Target: Nocturnin, from Neoptera (possibly a single domain of the protein).

Target sequence: MVALLAILRNRADGKEICIATTHLKARNGALLAALRNEQGKDLLDFVAAAAQDRPVVLCGDFNAEPIEPIYTSVTTHPSIRLASAYATCEGEPPYTTWKVREEGEVRHTIDYIFYSKNKFQVEDVLEFPTGEEIGPGRVPSFNYPSDHFSLVSDLHLNHNVLSPL

Starting minibinder: MAIVRAEIDDGEPEILTLDDRVTVVVRRDGDRLRIAMAASEGEVTEDAVRRALERARQLRRRR

All structures and changes in binding described here were predicted by computation, and none was measured.

The first variant was L33V. Binder Leu33, in the fourth strand, lay against target Ile17, Phe120 and Leu155. Bottom line on L33V: predicted binding was unaffected, and the starting design remained the parent sequence. Valine kept target Ile17 and the backbone hydrogen bond with Leu155, but traded side-chain contact with Phe120 and Leu155 for Leu157, which may have evened things out.

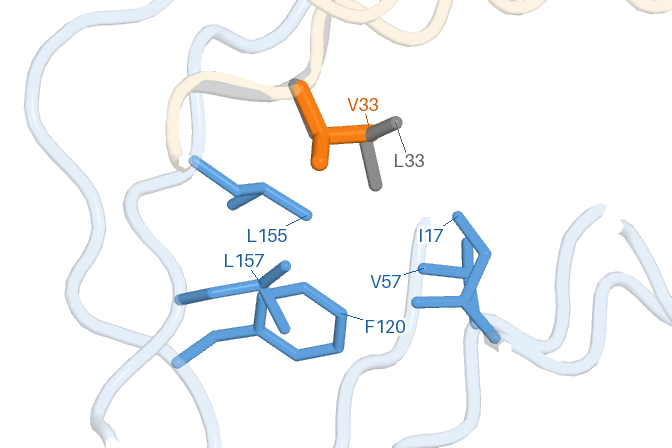
L33V with target Ile17, Phe120, Leu155 and Leu157; in the close-ups the old side chain is gray, the new one orange and target residues blue. Dashes in these pictures mark polar contacts in a single prediction; the discussion ignores those that don't recur across predictions.

V4I altered the binder's first strand, where Val4 touched target Leu4 and Ala6 and made backbone hydrogen bonds with Leu5 and Ile7. It would seem that V4I left predicted affinity where it was, and it was not kept. Isoleucine made the same contacts, so its extra carbon apparently added little.

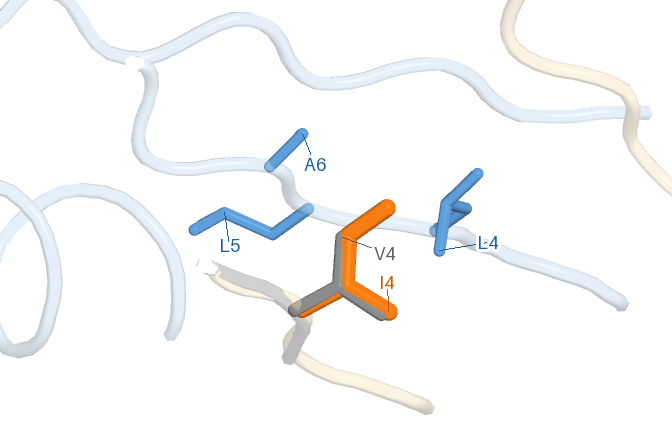
V4I with target Leu4, Leu5 and Ala6.

E41D shortened an acidic residue in a binder loop. Glu41 formed a salt bridge with target Lys99 and a backbone hydrogen bond to Asp147, whose like charge sat close by. When E41D was modeled, the complex was no more or less stable, so Glu41 stayed. Aspartate added a salt bridge with target Arg101 and a hydrogen bond to His148, but also approached Asp61. Attraction and repulsion may have canceled.

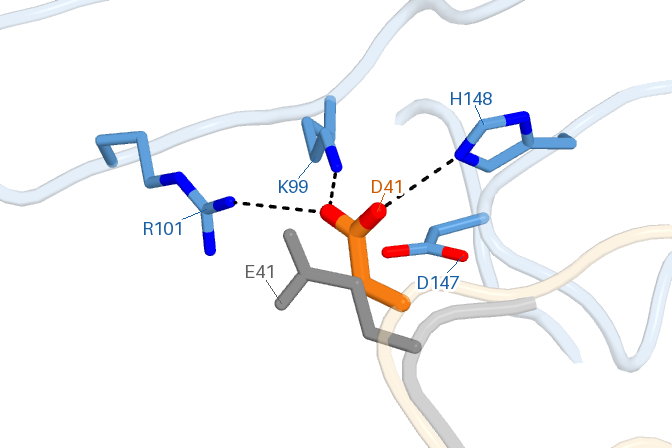
E41D with target Lys99, Arg101, Asp147 and His148.

L33T put a small polar residue where binder Leu33 met target Ile17, Phe120 and Leu155. Bottom line on L33T: no real change in computed binding, and the parent sequence stood. Threonine lost those hydrophobic contacts and kept only the backbone bond with target Leu155, while binder Asp31 gained a salt bridge with target Lys15. Taken with L33V, this suggested that strand pairing mattered more here than the side chain.

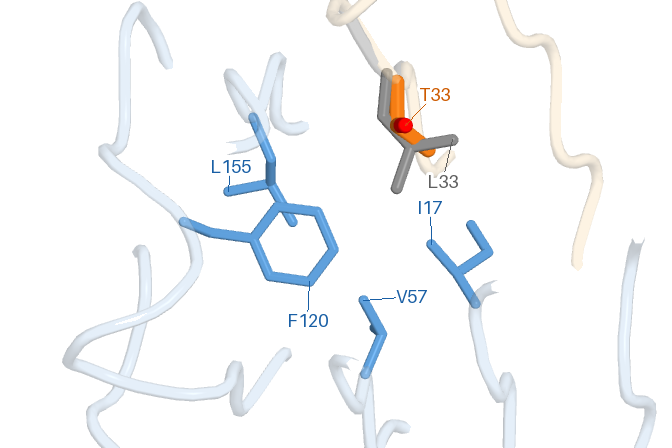
L33T with target Ile17, Val57, Phe120 and Leu155.

V4L replaced binder Val4, next to target Leu4 and Ala6, with a longer hydrophobic residue. It would seem that V4L left modeled affinity unchanged, and it was set aside. Leucine lost target Leu4 but retained Ala6 and the backbone bonds. Those bonds, shared by valine, isoleucine and leucine, probably explained the tolerance.

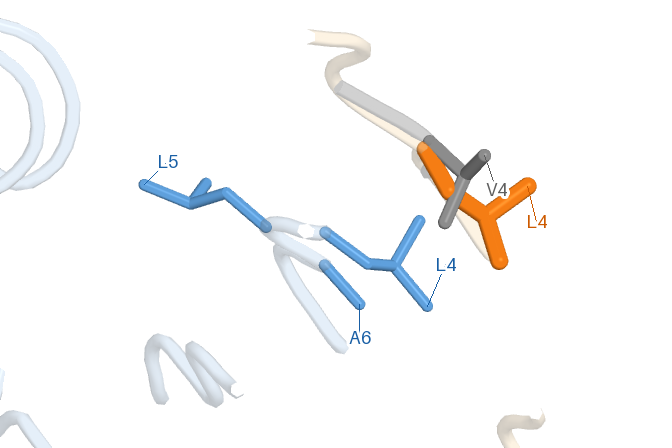
V4L with target Leu4, Leu5 and Ala6.

A36W introduced a large aromatic residue into the binder's fourth strand, where Ala36 only grazed target Leu151 and Val152. When A36W was modeled, the complex was essentially unaffected, and alanine was retained. Tryptophan rested against target Ser150 and Val152 and hydrogen-bonded to Ser150. There was evidently room for the ring, but the contacts did not explain why it brought no gain.

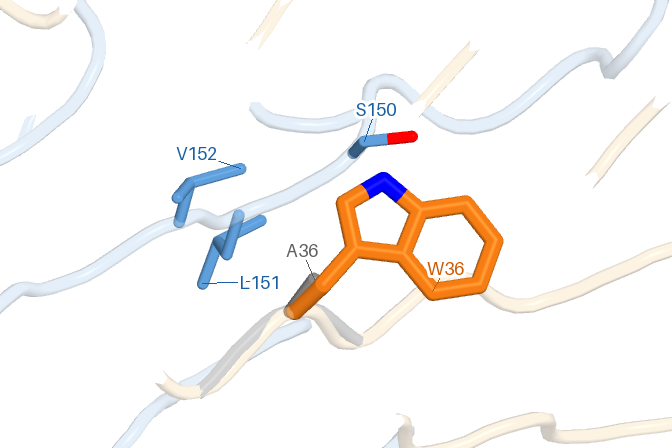
A36W with target Ser150, Leu151 and Val152.

R62E reversed a charge near the binder's C-terminus, where Arg62 formed a salt bridge with target Glu127. Bottom line on R62E: predicted binding held level, and the mutation was dropped. Glutamate had no lasting contact with the target, but binder Arg60 picked up a salt bridge with target Asp124, perhaps making up the loss.

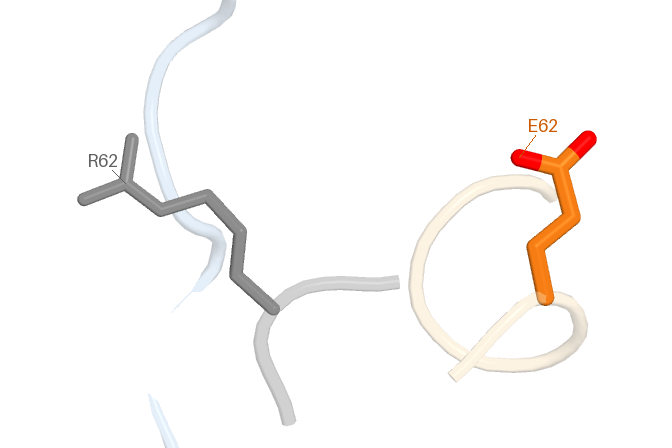
R62E, with the old binder laid onto the new pose and no target residue near enough to draw.

R51H lay in the binder's helix, where Arg51 just brushed target Phe142. It would seem that R51H left predicted affinity higher, and this variant became the parent sequence. Histidine hydrogen-bonded to the backbone of target Asn143 and nestled against Tyr144 and Pro145. Binder Asp47 reached target Pro145, while binder Arg55 shifted from target Tyr144 to Leu126 and the backbone of Glu127. A compact ring with polar nitrogens probably fitted this target loop better than a long, flexible arginine.

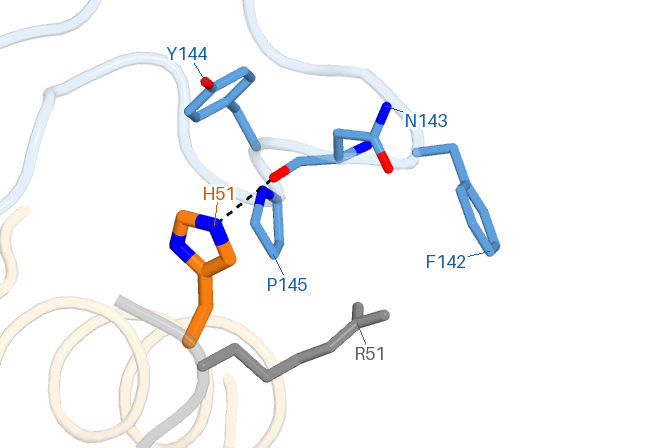
R51H with target Phe142, Asn143, Tyr144 and Pro145.

A48I was one helical turn away, where binder Ala48 made only marginal contact with target Pro145 and Ser146. When A48I was modeled, the complex was stabilized, and the mutation joined R51H in the parent sequence. Isoleucine made firm contact with both residues. Binder Arg55 regained target Tyr144, although binder Asp47 lost Pro145. The branched hydrophobic side chain likely filled space beside the proline ring that alanine had left open.

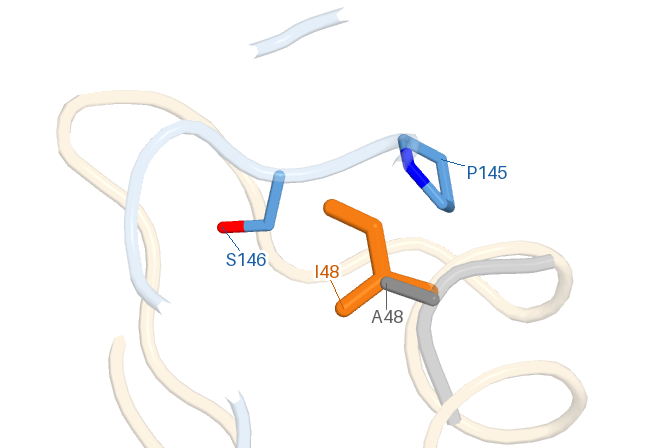
A48I with target Pro145 and Ser146.

R5D reversed a charge in the binder's first strand. Arg5 lay along target Ile7, close to the like charge of Arg54. Bottom line on R5D: expected binding was unaffected, so Arg5 remained. Aspartate removed the repulsion but formed no salt bridge and hardly reached target Ile7. Lost packing may have offset the electrostatic relief.

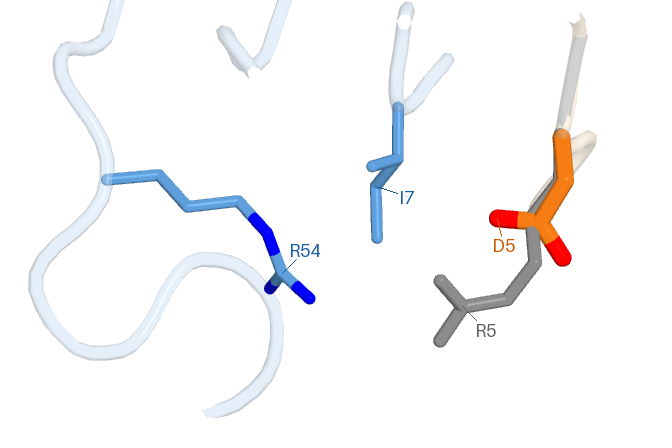
R5D with target Ile7 and Arg54.

R28M removed a charge from the binder's third strand. Arg28 touched target Asn10, formed a salt bridge with Asp13 and hydrogen-bonded to the backbone of Lys15. It would seem that R28M left computed affinity about the same, and it was not adopted. Methionine gave up the salt bridge and hydrogen bond, kept target Asn10 and added Ile17, while binder Asp31 paired with target Lys15. Arginine's polar contacts appeared dispensable.

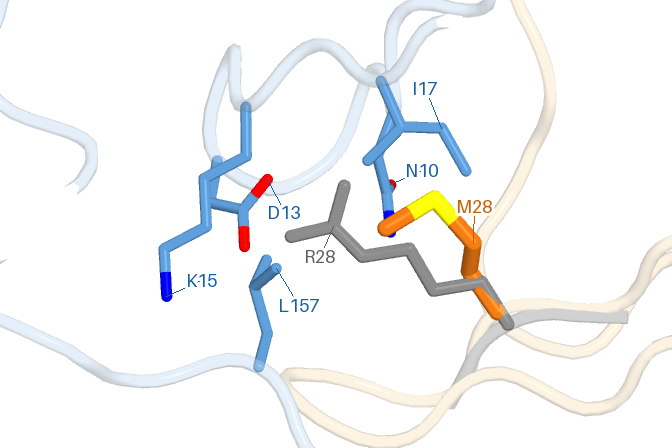
R28M with target Asn10, Asp13, Lys15 and Ile17.

D20G fell in the loop between the binder's second and third strands, where Asp20 had no persistent target contact. When D20G was modeled, the complex was as stable as before, and the parent sequence was unchanged. Glycine made no contact either, and its extra flexibility seemed not to matter.

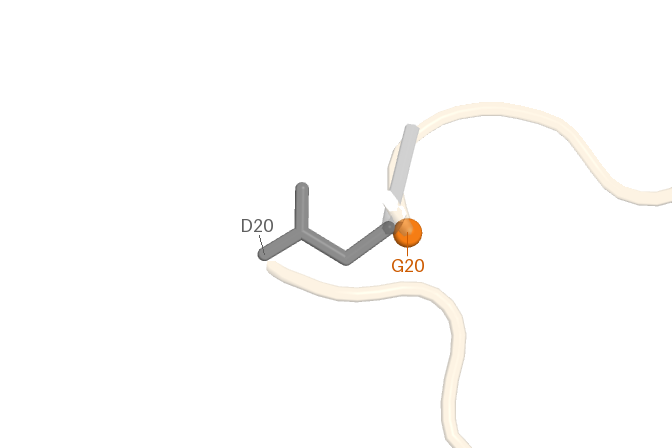
D20G, with no target residue near enough to draw.

R28V placed a short hydrophobic residue where binder Arg28 engaged target Asn10, Asp13 and Lys15. Bottom line on R28V: predicted binding was much the same, and arginine stayed. Valine only skimmed target Asn10 and Ile17; elsewhere, binder Arg55 reached target Pro129. With both methionine and valine tolerated, the side chain at binder position 28 probably contributed little overall.

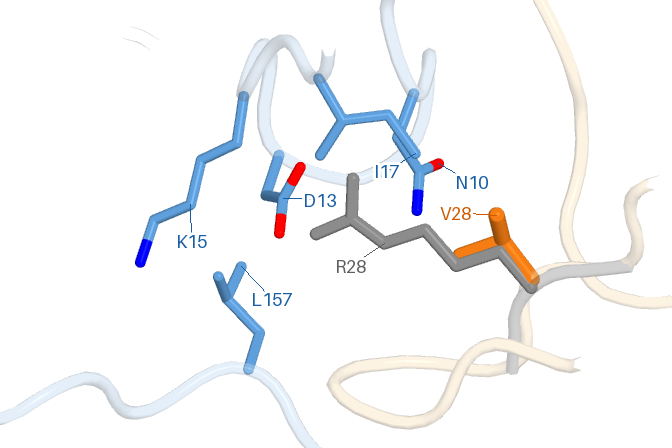
R28V with target Asn10, Asp13, Lys15 and Ile17.

A2Y enlarged binder Ala2, which made backbone hydrogen bonds with target Ala3 and Leu5 at the start of the first strand. It would seem that A2Y left modeled affinity where it was, and it was not carried forward. Tyrosine kept those bonds and added no steady contact, consistent with a position that worked through its main chain.

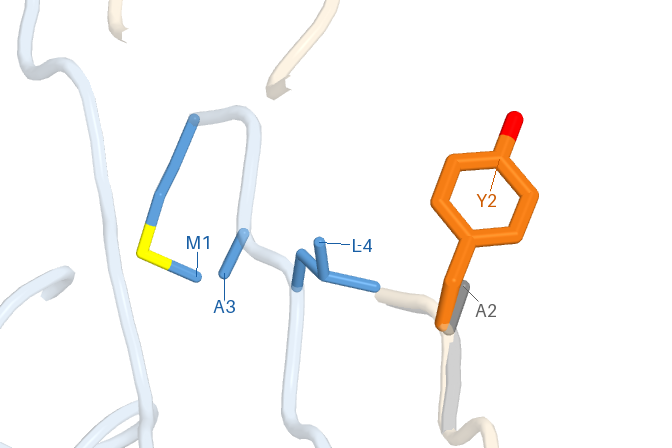
A2Y with target Met1, Ala3 and Leu4.

A36Q put a polar amide in place of binder Ala36, which lightly touched target Leu151 and Val152. When A36Q was modeled, the complex was destabilized, and the mutation was rejected. Glutamine leaned on target Val152 without making a hydrogen bond, and binder Ala2 lost its backbone bond with target Ala3. Since tryptophan had been tolerated in the earlier parent sequence, size was an unlikely cause. An unpaired amide beside a hydrophobic residue was more plausible, though the contacts did not settle it.

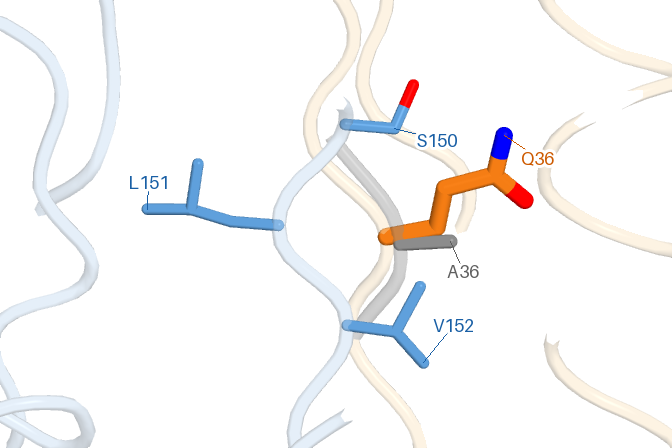
A36Q with target Ser150, Leu151 and Val152.

D20R reversed the charge of binder Asp20, the loop residue with no regular partner on the target. Bottom line on D20R: computed binding did not shift appreciably, and aspartate was kept. Arginine found no partner either, so this position seemed to lie outside the interface.

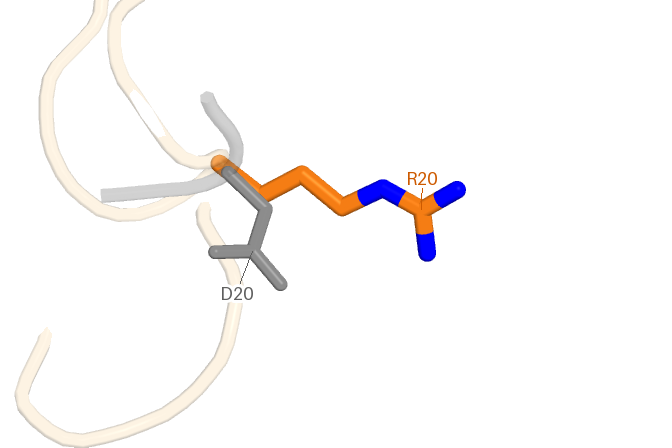
D20R, with no target residue near enough to draw.

I48R put a long, charged side chain where binder Ile48 sat against target Pro145 and Ser146. It would seem that I48R left predicted affinity lower, and Ile48 was retained. Arginine still touched both residues, but binder His51 lost target Tyr144, and binder Arg55 lost target Leu126 and its hydrogen bond to the Glu127 backbone. Arginine gained no salt bridge here and probably disturbed how the helix was seated.

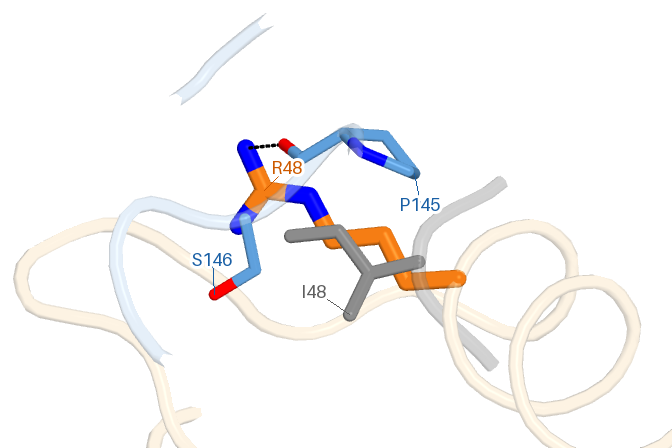
I48R with target Pro145 and Ser146.

E41D was tried again, now alongside R51H and A48I. In this parent sequence, binder Glu41 formed salt bridges with target Lys99 and Arg101 and a backbone hydrogen bond to Asp147. When E41D was modeled here, the complex was again unaffected, and glutamate stayed. Aspartate kept target Lys99 and gained a hydrogen bond to His148, but lost Arg101 and came near Asp61. Either acid appeared to suit this mixed-charge site about equally.

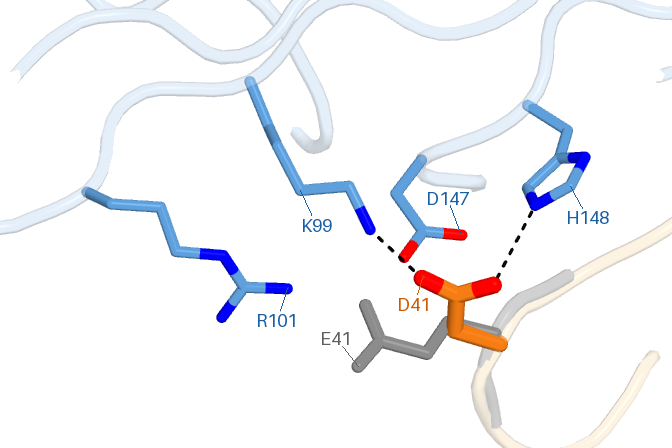
E41D with target Lys99, Arg101, Asp147 and His148.

The best design carried A48I and R51H. It was predicted to bind far better than the starting design, and its modeled interface was one of high confidence.

Final sequence: MAIVRAEIDDGEPEILTLDDRVTVVVRRDGDRLRIAMAASEGEVTEDIVRHALERARQLRRRR

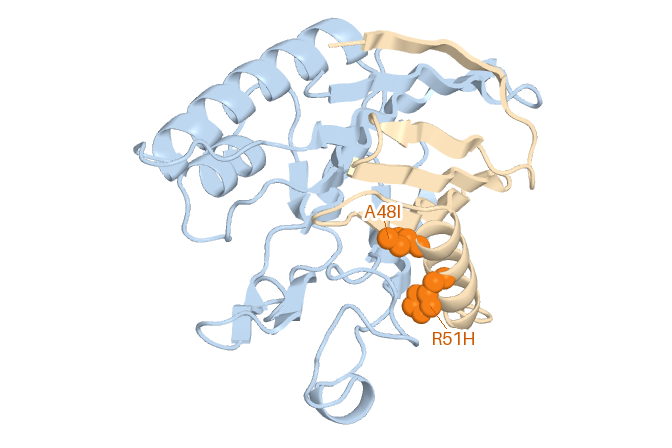
The final complex, with the target pale blue, the binder pale orange and the side chains of A48I and R51H as orange spheres.

Overall, the predictions favored a binder that paired strands with the target and seated its helix against the target loop from Asn143 to Ser146. Binder residues 2 to 8 made backbone hydrogen bonds along target Ala3 to Arg11, and binder Leu33, Ile35 and Met37 did so with target Leu155, Ser153 and Leu151. Hydrophobic binder residues such as Ile3, Leu16, Leu18, Val26, Ile35 and Met37 lined the interface, though they were never varied.

The gains came from helix positions that had scarcely reached the target. The models preferred a branched hydrophobic residue, isoleucine, at binder position 48 against target Pro145 and Ser146, and histidine at 51, whose ring could both hydrogen-bond to the Asn143 backbone and meet Tyr144 and Pro145. Binder Arg55 supported this patch through target Leu126, Glu127 and Tyr144.

Binder position 41 accepted either acid near target Lys99, and positions 2, 4, 5, 20, 28, 33 and 62 tolerated every substitution tried without benefit. The predictions argued against arginine at binder position 48 and glutamine at 36, both of which placed a polar group beside a nonpolar part of the target with no evident partner.